The target is a CUB domain of the Drosophila melanogaster cubilin homolog.

Target sequence: CGGIISRTSMVESPVQHTDNTLPPGSDCYWNLTAPAGYKFNIKFLFIDFEANSNCAYDGVEVFSGPIPDERYRWGRFCGRINEDLPLISIPQERGIIHSFSDDRDPSRGFRALVRVM

Starting nanobody binder, numbered sequentially along the chain: QVQLQESGGGLVQAGGSLRLSCAASGSTSSIDNMGWYRQAPGKEREQVAGIASGGGTAYADSVKGRFTISRDNDTVYLQMNSLKPEDTAVYYCAALLTYSGEDISNFRYWGQGTQVTVSS

All structures and binding effects described here are computed, not measured.

## Round 1: D32I and L97S

The binder's Asp32, in CDR1, forms a salt bridge with target Arg73, rests against Gly75 and hydrogen-bonds to the Arg76 backbone. Leu97, in CDR3, grazes target Arg76 and Phe77. What do D32I and L97S do together?

Prediction: The pair is computed to be strongly unfavorable, and no reliable binding pose emerges. Isoleucine cannot make aspartate's polar contacts, a plausible cause, although L97S may also contribute.

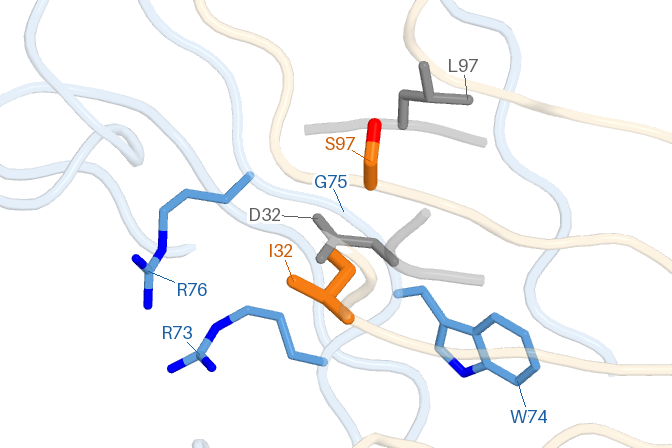
D32I and L97S beside target Arg73 to Arg76, with old side chains gray, new ones orange and target residues blue. Only one of the repeated predictions is pictured each time, with dashes for its possible hydrogen bonds; the text follows the consensus of the predictions, so the two can differ.

## Round 2: Y99H and F107M

In CDR3, Tyr99 makes backbone hydrogen bonds with target Arg76 and Cys78 and lies against Phe77 and Ile81. Binder Phe107 meets target Phe77, Asp84, Leu85 and Pro86. How do Y99H and F107M fare?

Prediction: The variant is predicted to bind worse. His99 keeps only target Ile81, Met107 touches target Phe77, Ile81 and Pro86, and binder Thr98 loses target Asn54. The original aromatic pair may cover this largely nonpolar patch better.

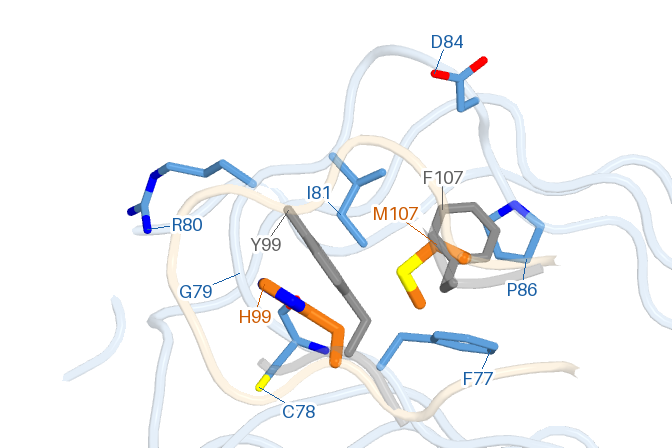
Y99H and F107M with target Phe77, Cys78, Ile81, Asp84 and Pro86.

## Round 3: A52M and G101N

Ala52, in CDR2, nestles against target Tyr72 and Trp74, while Gly101, in CDR3, skims target Cys78 and Gly79. What follows from A52M with G101N?

Prediction: The predicted effect is strongly negative, with no dependable pose. Methionine may crowd the two target rings, or CDR3 may need glycine's flexibility; the paired mutations leave both possibilities open.

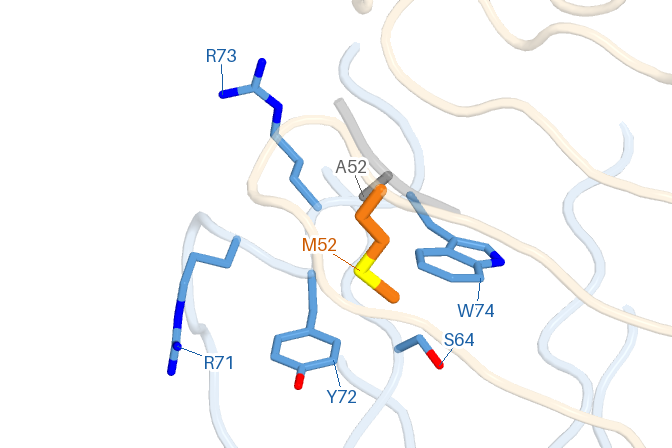
A52M overlaid on the parent pose, near target Tyr72 and Trp74.

## Round 4: G50S

Gly50, in CDR2, makes only faint contact with target Trp74. What happens when G50S adds a small polar side chain?

Prediction: This single mutation is predicted to be highly deleterious, and the complex cannot be modelled with confidence. The faint contact does not explain so large an effect, though there may be no room for a side chain here.

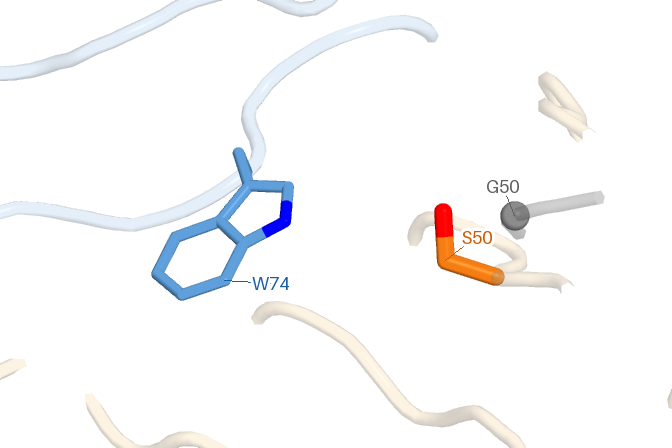
G50S beside target Trp74.

## Round 5: G56R and Y99F

Gly56, in CDR2, shares a backbone hydrogen bond with target Arg71. Binder Tyr99 contacts target Arg76, Phe77, Cys78 and Ile81. What is the effect of G56R with Y99F?

Prediction: Much worse binding is predicted, and the pose is uncertain. Y99F removes only a hydroxyl, whereas G56R adds bulk and positive charge near a target arginine. That makes G56R the likelier cause, but neither is tested alone.

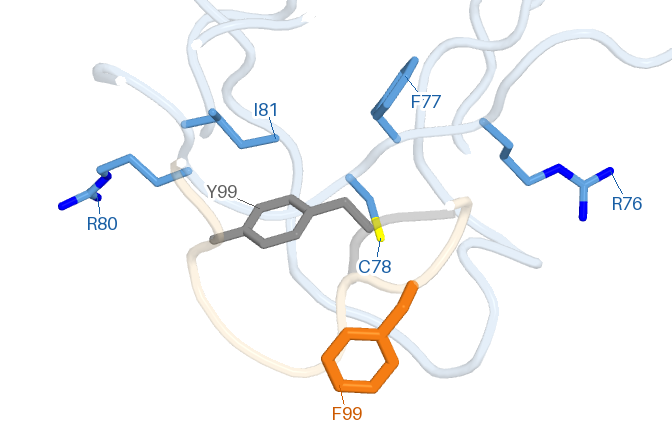
Y99F overlaid on the parent pose, near target Arg76, Phe77, Cys78 and Ile81.

## Round 6: G55H

Gly55, also in CDR2, just brushes target Arg71. How does the binder respond to G55H?

Prediction: The mutation is computed to be very unfavorable, leaving no trustworthy pose. The contacts offer little explanation. Glycine allows backbone angles that other residues resist, so histidine may distort the loop.

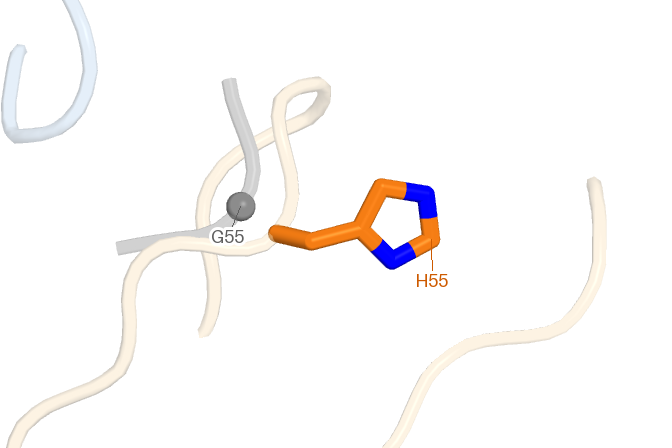
G55H overlaid on the parent pose, with no target residue near enough to draw.

## Round 7: T57I

Thr57, in CDR2, lightly touches target Tyr72 and Trp74. What comes of making it nonpolar with T57I?

Prediction: The change is predicted to be about neutral, and the starting design remains the parent sequence. Ile57 stays marginal to both rings, and binder Ala58 loses target Gln92. The added nonpolar surface probably meets too little of the target to matter.

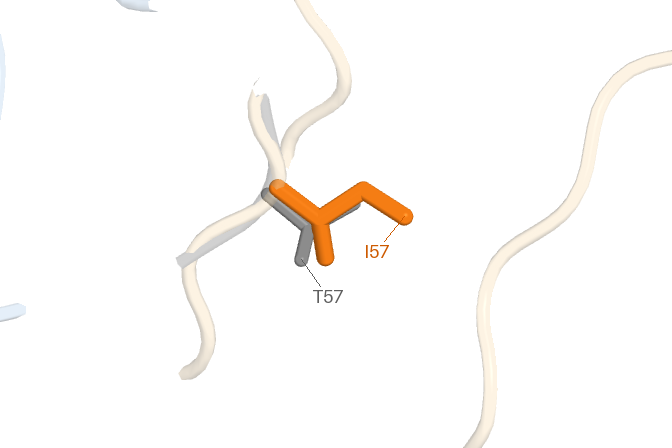
T57I, with no target residue near enough to draw.

## Round 8: N106L and R108Q

In CDR3, Asn106 has no lasting target contact, while Arg108 leans on target Leu87 and hydrogen-bonds to its backbone. What do N106L and R108Q bring?

Prediction: The predicted effect is positive, and this variant becomes the parent sequence. Gln108 keeps the hydrogen bond without the packing, Leu106 has no steady partner, and binder Thr98 loses target Asn54. The bond apparently needs no positive charge, but these contacts do not explain the gain or show which mutation supplies it.

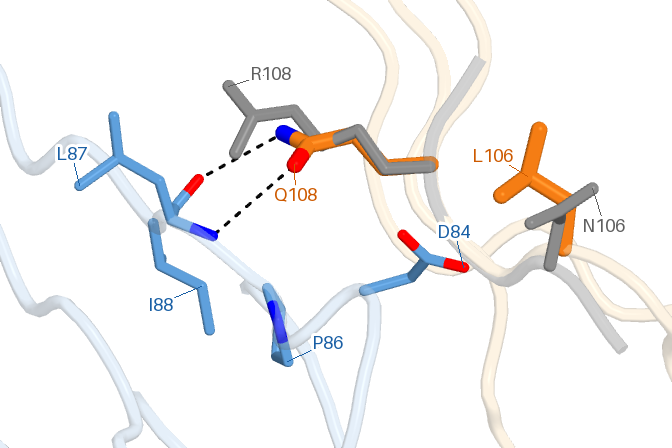
N106L and R108Q with target Asp84, Pro86, Leu87 and Ile88.

## Round 9: L96V

Leu96, in CDR3, sits against target Phe77 and Ile88. What happens when L96V shortens it?

Prediction: The variant is predicted to bind better, so L96V joins the parent sequence. Val96 keeps both partners, binder Gln47 gains a hydrogen bond to target Trp74, and binder Leu106 reaches target Asp84. Binder Tyr99 gives up its backbone bonds to target Arg76 and Cys78 and its contact with Ile81. The benefit may come from a wider resettling of the interface.

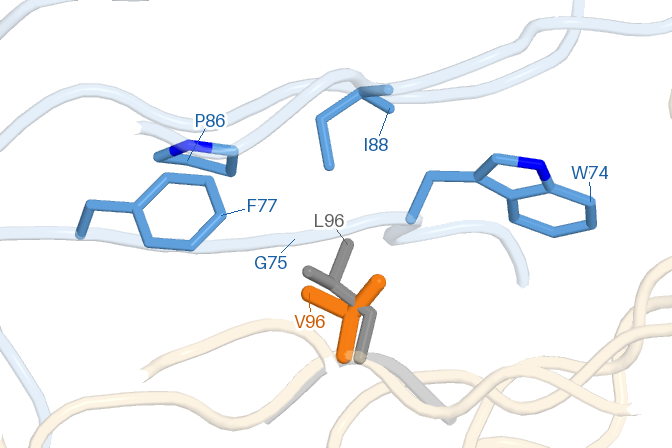
L96V among target Trp74, Phe77, Pro86 and Ile88.

## Round 10: A52V and G54I

Back in CDR2, Ala52 adjoins target Tyr72 and Trp74, and Gly54 of the same loop grazes target Arg71. How do the branched side chains of A52V and G54I fare?

Prediction: Together they are predicted to be severely deleterious, with no convincing pose. As in round 3, enlarging Ala52 may crowd the target rings, but again the loss of a glycine could be responsible.

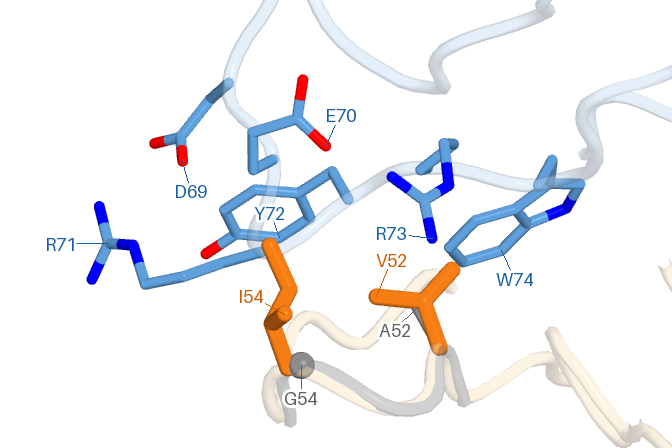
A52V and G54I overlaid on the parent pose, near target Arg71, Tyr72 and Trp74.

## Round 11: Y59F

Tyr59, in CDR2, has only glancing contact with target Pro91. What does removing its hydroxyl through Y59F do?

Prediction: Predicted binding is essentially unchanged, and the parent sequence keeps tyrosine. Phe59 meets target Pro91 just as lightly, suggesting that the hydroxyl contributes little.

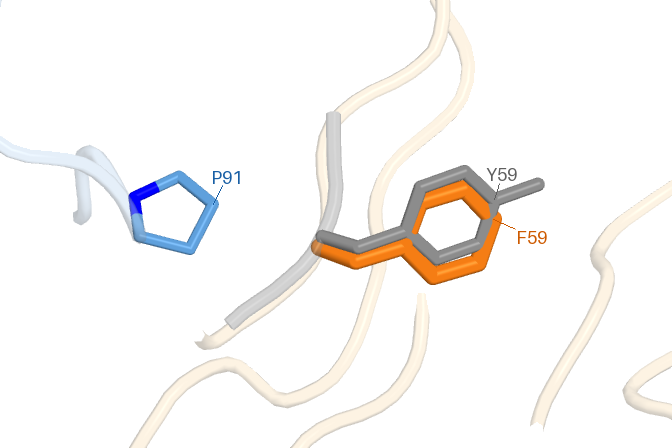
Y59F beside target Pro91.

## Round 12: N33S and V96L

Asn33, in CDR1, rests on target Trp74, and binder Val96 touches target Phe77 and Ile88. What results from N33S with the reversion V96L?

Prediction: The combination is computed to be favorable and becomes the parent sequence. Ser33 still touches target Trp74 and adds a hydrogen bond to its backbone. Leu96 now meets target Trp74 and Ile88, while binder Gln47 loses its bond to that tryptophan. Only N33S separates this design from the lower-ranked one of round 8, so serine appears helpful, perhaps through its new bond.

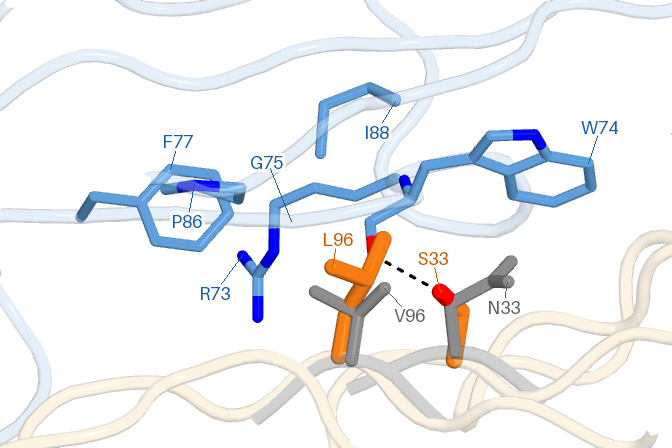
N33S and V96L with target Trp74, Gly75, Phe77 and Ile88.

## Round 13: I51W and L96Y

Ile51, in CDR2, scarcely reaches target Trp74, whereas binder Leu96 presses against target Trp74 and Ile88. What happens when I51W and L96Y make both aromatic?

Prediction: The variant is predicted to bind far worse and has no reliable pose. Tyrosine may overfill the space at position 96, tryptophan may disturb CDR2, or both.

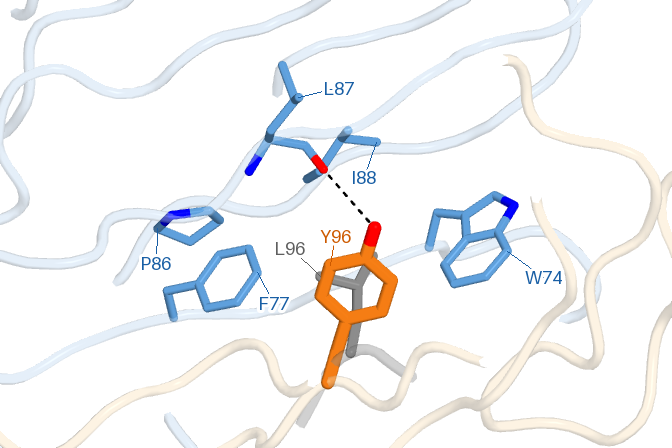
L96Y among target Trp74, Phe77, Pro86 and Ile88.

## Round 14: A58H and S100T

Ala58, in CDR2, lies against target Trp74 and Pro91. Ser100, in CDR3, skims target Ser53 and Asn54. What do A58H and S100T do?

Prediction: Their predicted effect is sharply negative, and the binder cannot be placed with confidence. Histidine may be too large for alanine's niche, though a cost from S100T cannot be excluded.

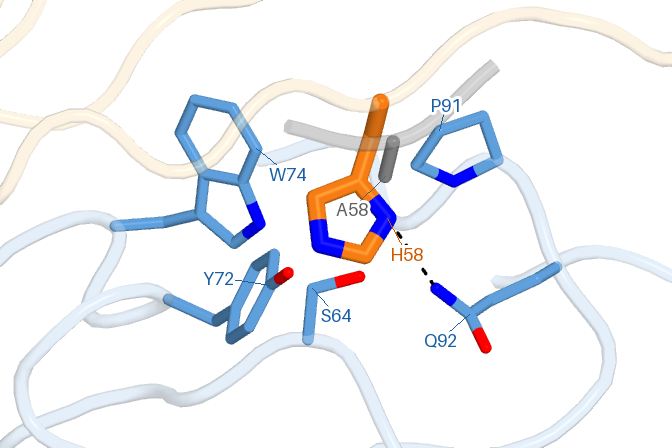
A58H with target Tyr72, Trp74, Pro91 and Gln92.

## Round 15: I51S

Binder Ile51 has only that slight contact with target Trp74. How does I51S, a smaller and polar replacement, fare alone?

Prediction: It is computed to be strongly unfavorable. Ser51 still grazes target Trp74, but CDR3 contacts shift. Binder Thr98 trades its bond to the target Arg76 backbone for contact with Asn54, and binder Tyr99 leaves target Ala51 and Asn52 while regaining a backbone bond with Arg76. The local contact does not explain the loss; isoleucine may support the nanobody's own fold.

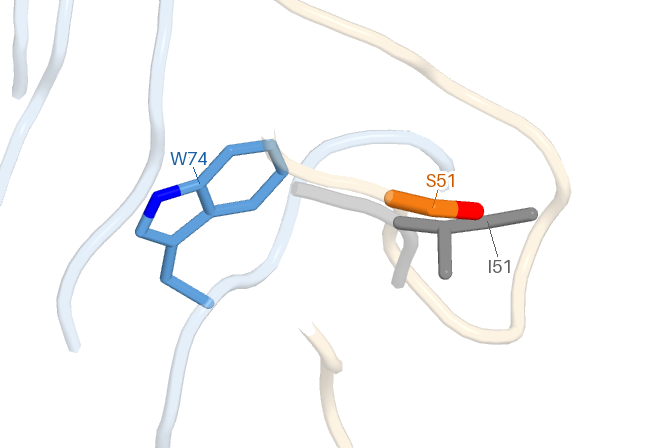
I51S beside target Trp74.

## Round 16: S33H and T98S

Binder Ser33 touches target Trp74 and hydrogen-bonds to its backbone, while Thr98, in CDR3, bonds to the target Arg76 backbone. What follows from S33H and T98S?

Prediction: The pair is predicted to be highly deleterious. Both hydrogen bonds vanish, leaving His33 against target Trp74 and Ser98 only brushing target Arg76. Binder Leu96 loses target Trp74, and binder Tyr99 exchanges target Ala51 and Asn52 for Ile81 and a backbone bond with Cys78. The two lost bonds are a likely cause, though the mutations cannot be separated.

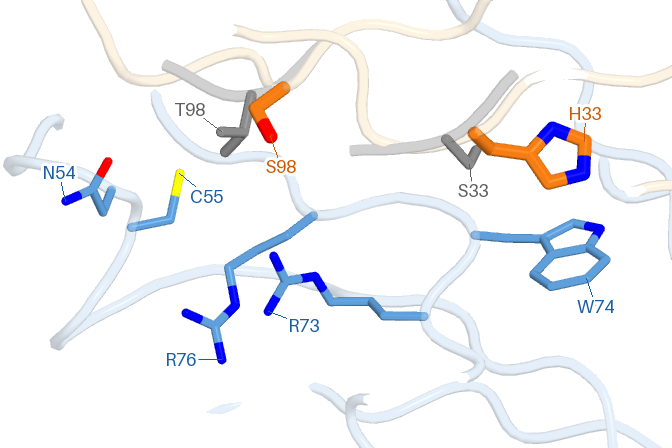
S33H and T98S with target Asn54, Arg73, Trp74 and Arg76.

## What the predictions favor

The best design is that of round 12. It carries N33S, N106L and R108Q and is predicted to bind far better than the start, with a confidently modelled interface.

Final sequence: QVQLQESGGGLVQAGGSLRLSCAASGSTSSIDSMGWYRQAPGKEREQVAGIASGGGTAYADSVKGRFTISRDNDTVYLQMNSLKPEDTAVYYCAALLTYSGEDISLFQYWGQGTQVTVSS

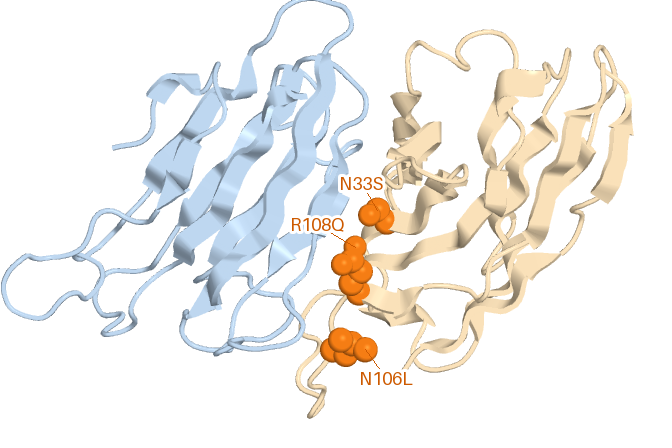
The final complex, with the target pale blue, the binder pale orange and side chains that differ from the start as orange spheres.

The predictions favor a binder that hydrogen-bonds to the target's exposed backbone. Short polar side chains do much of this: binder Asp32 and Thr98 bond to target Arg76, and binder Ser33 to target Trp74. At binder position 108, neutral glutamine suffices for the bond to target Leu87. The acidic binder residues Asp32, Glu44 and Glu46 pair with target Arg73, Arg115 and Lys39, respectively, although the two framework glutamates are never varied.

The target's nonpolar surface around Trp74, Phe77, Ile81 and Ile88 appears to suit leucine or valine at binder position 96 and phenylalanine at 107. Tyrosine is the best-supported choice at 99, though it and Phe107 are only changed in pairs.

In CDR2, the predictions favor keeping Gly50, Ile51 and Gly55, while positions 57 and 59 tolerate the modest changes tried. Paired mutations suggest, less firmly, avoiding added bulk at binder positions 33, 52, 54, 56, 58 and 96, where the nanobody approaches the target stretch from Arg71 to Trp74.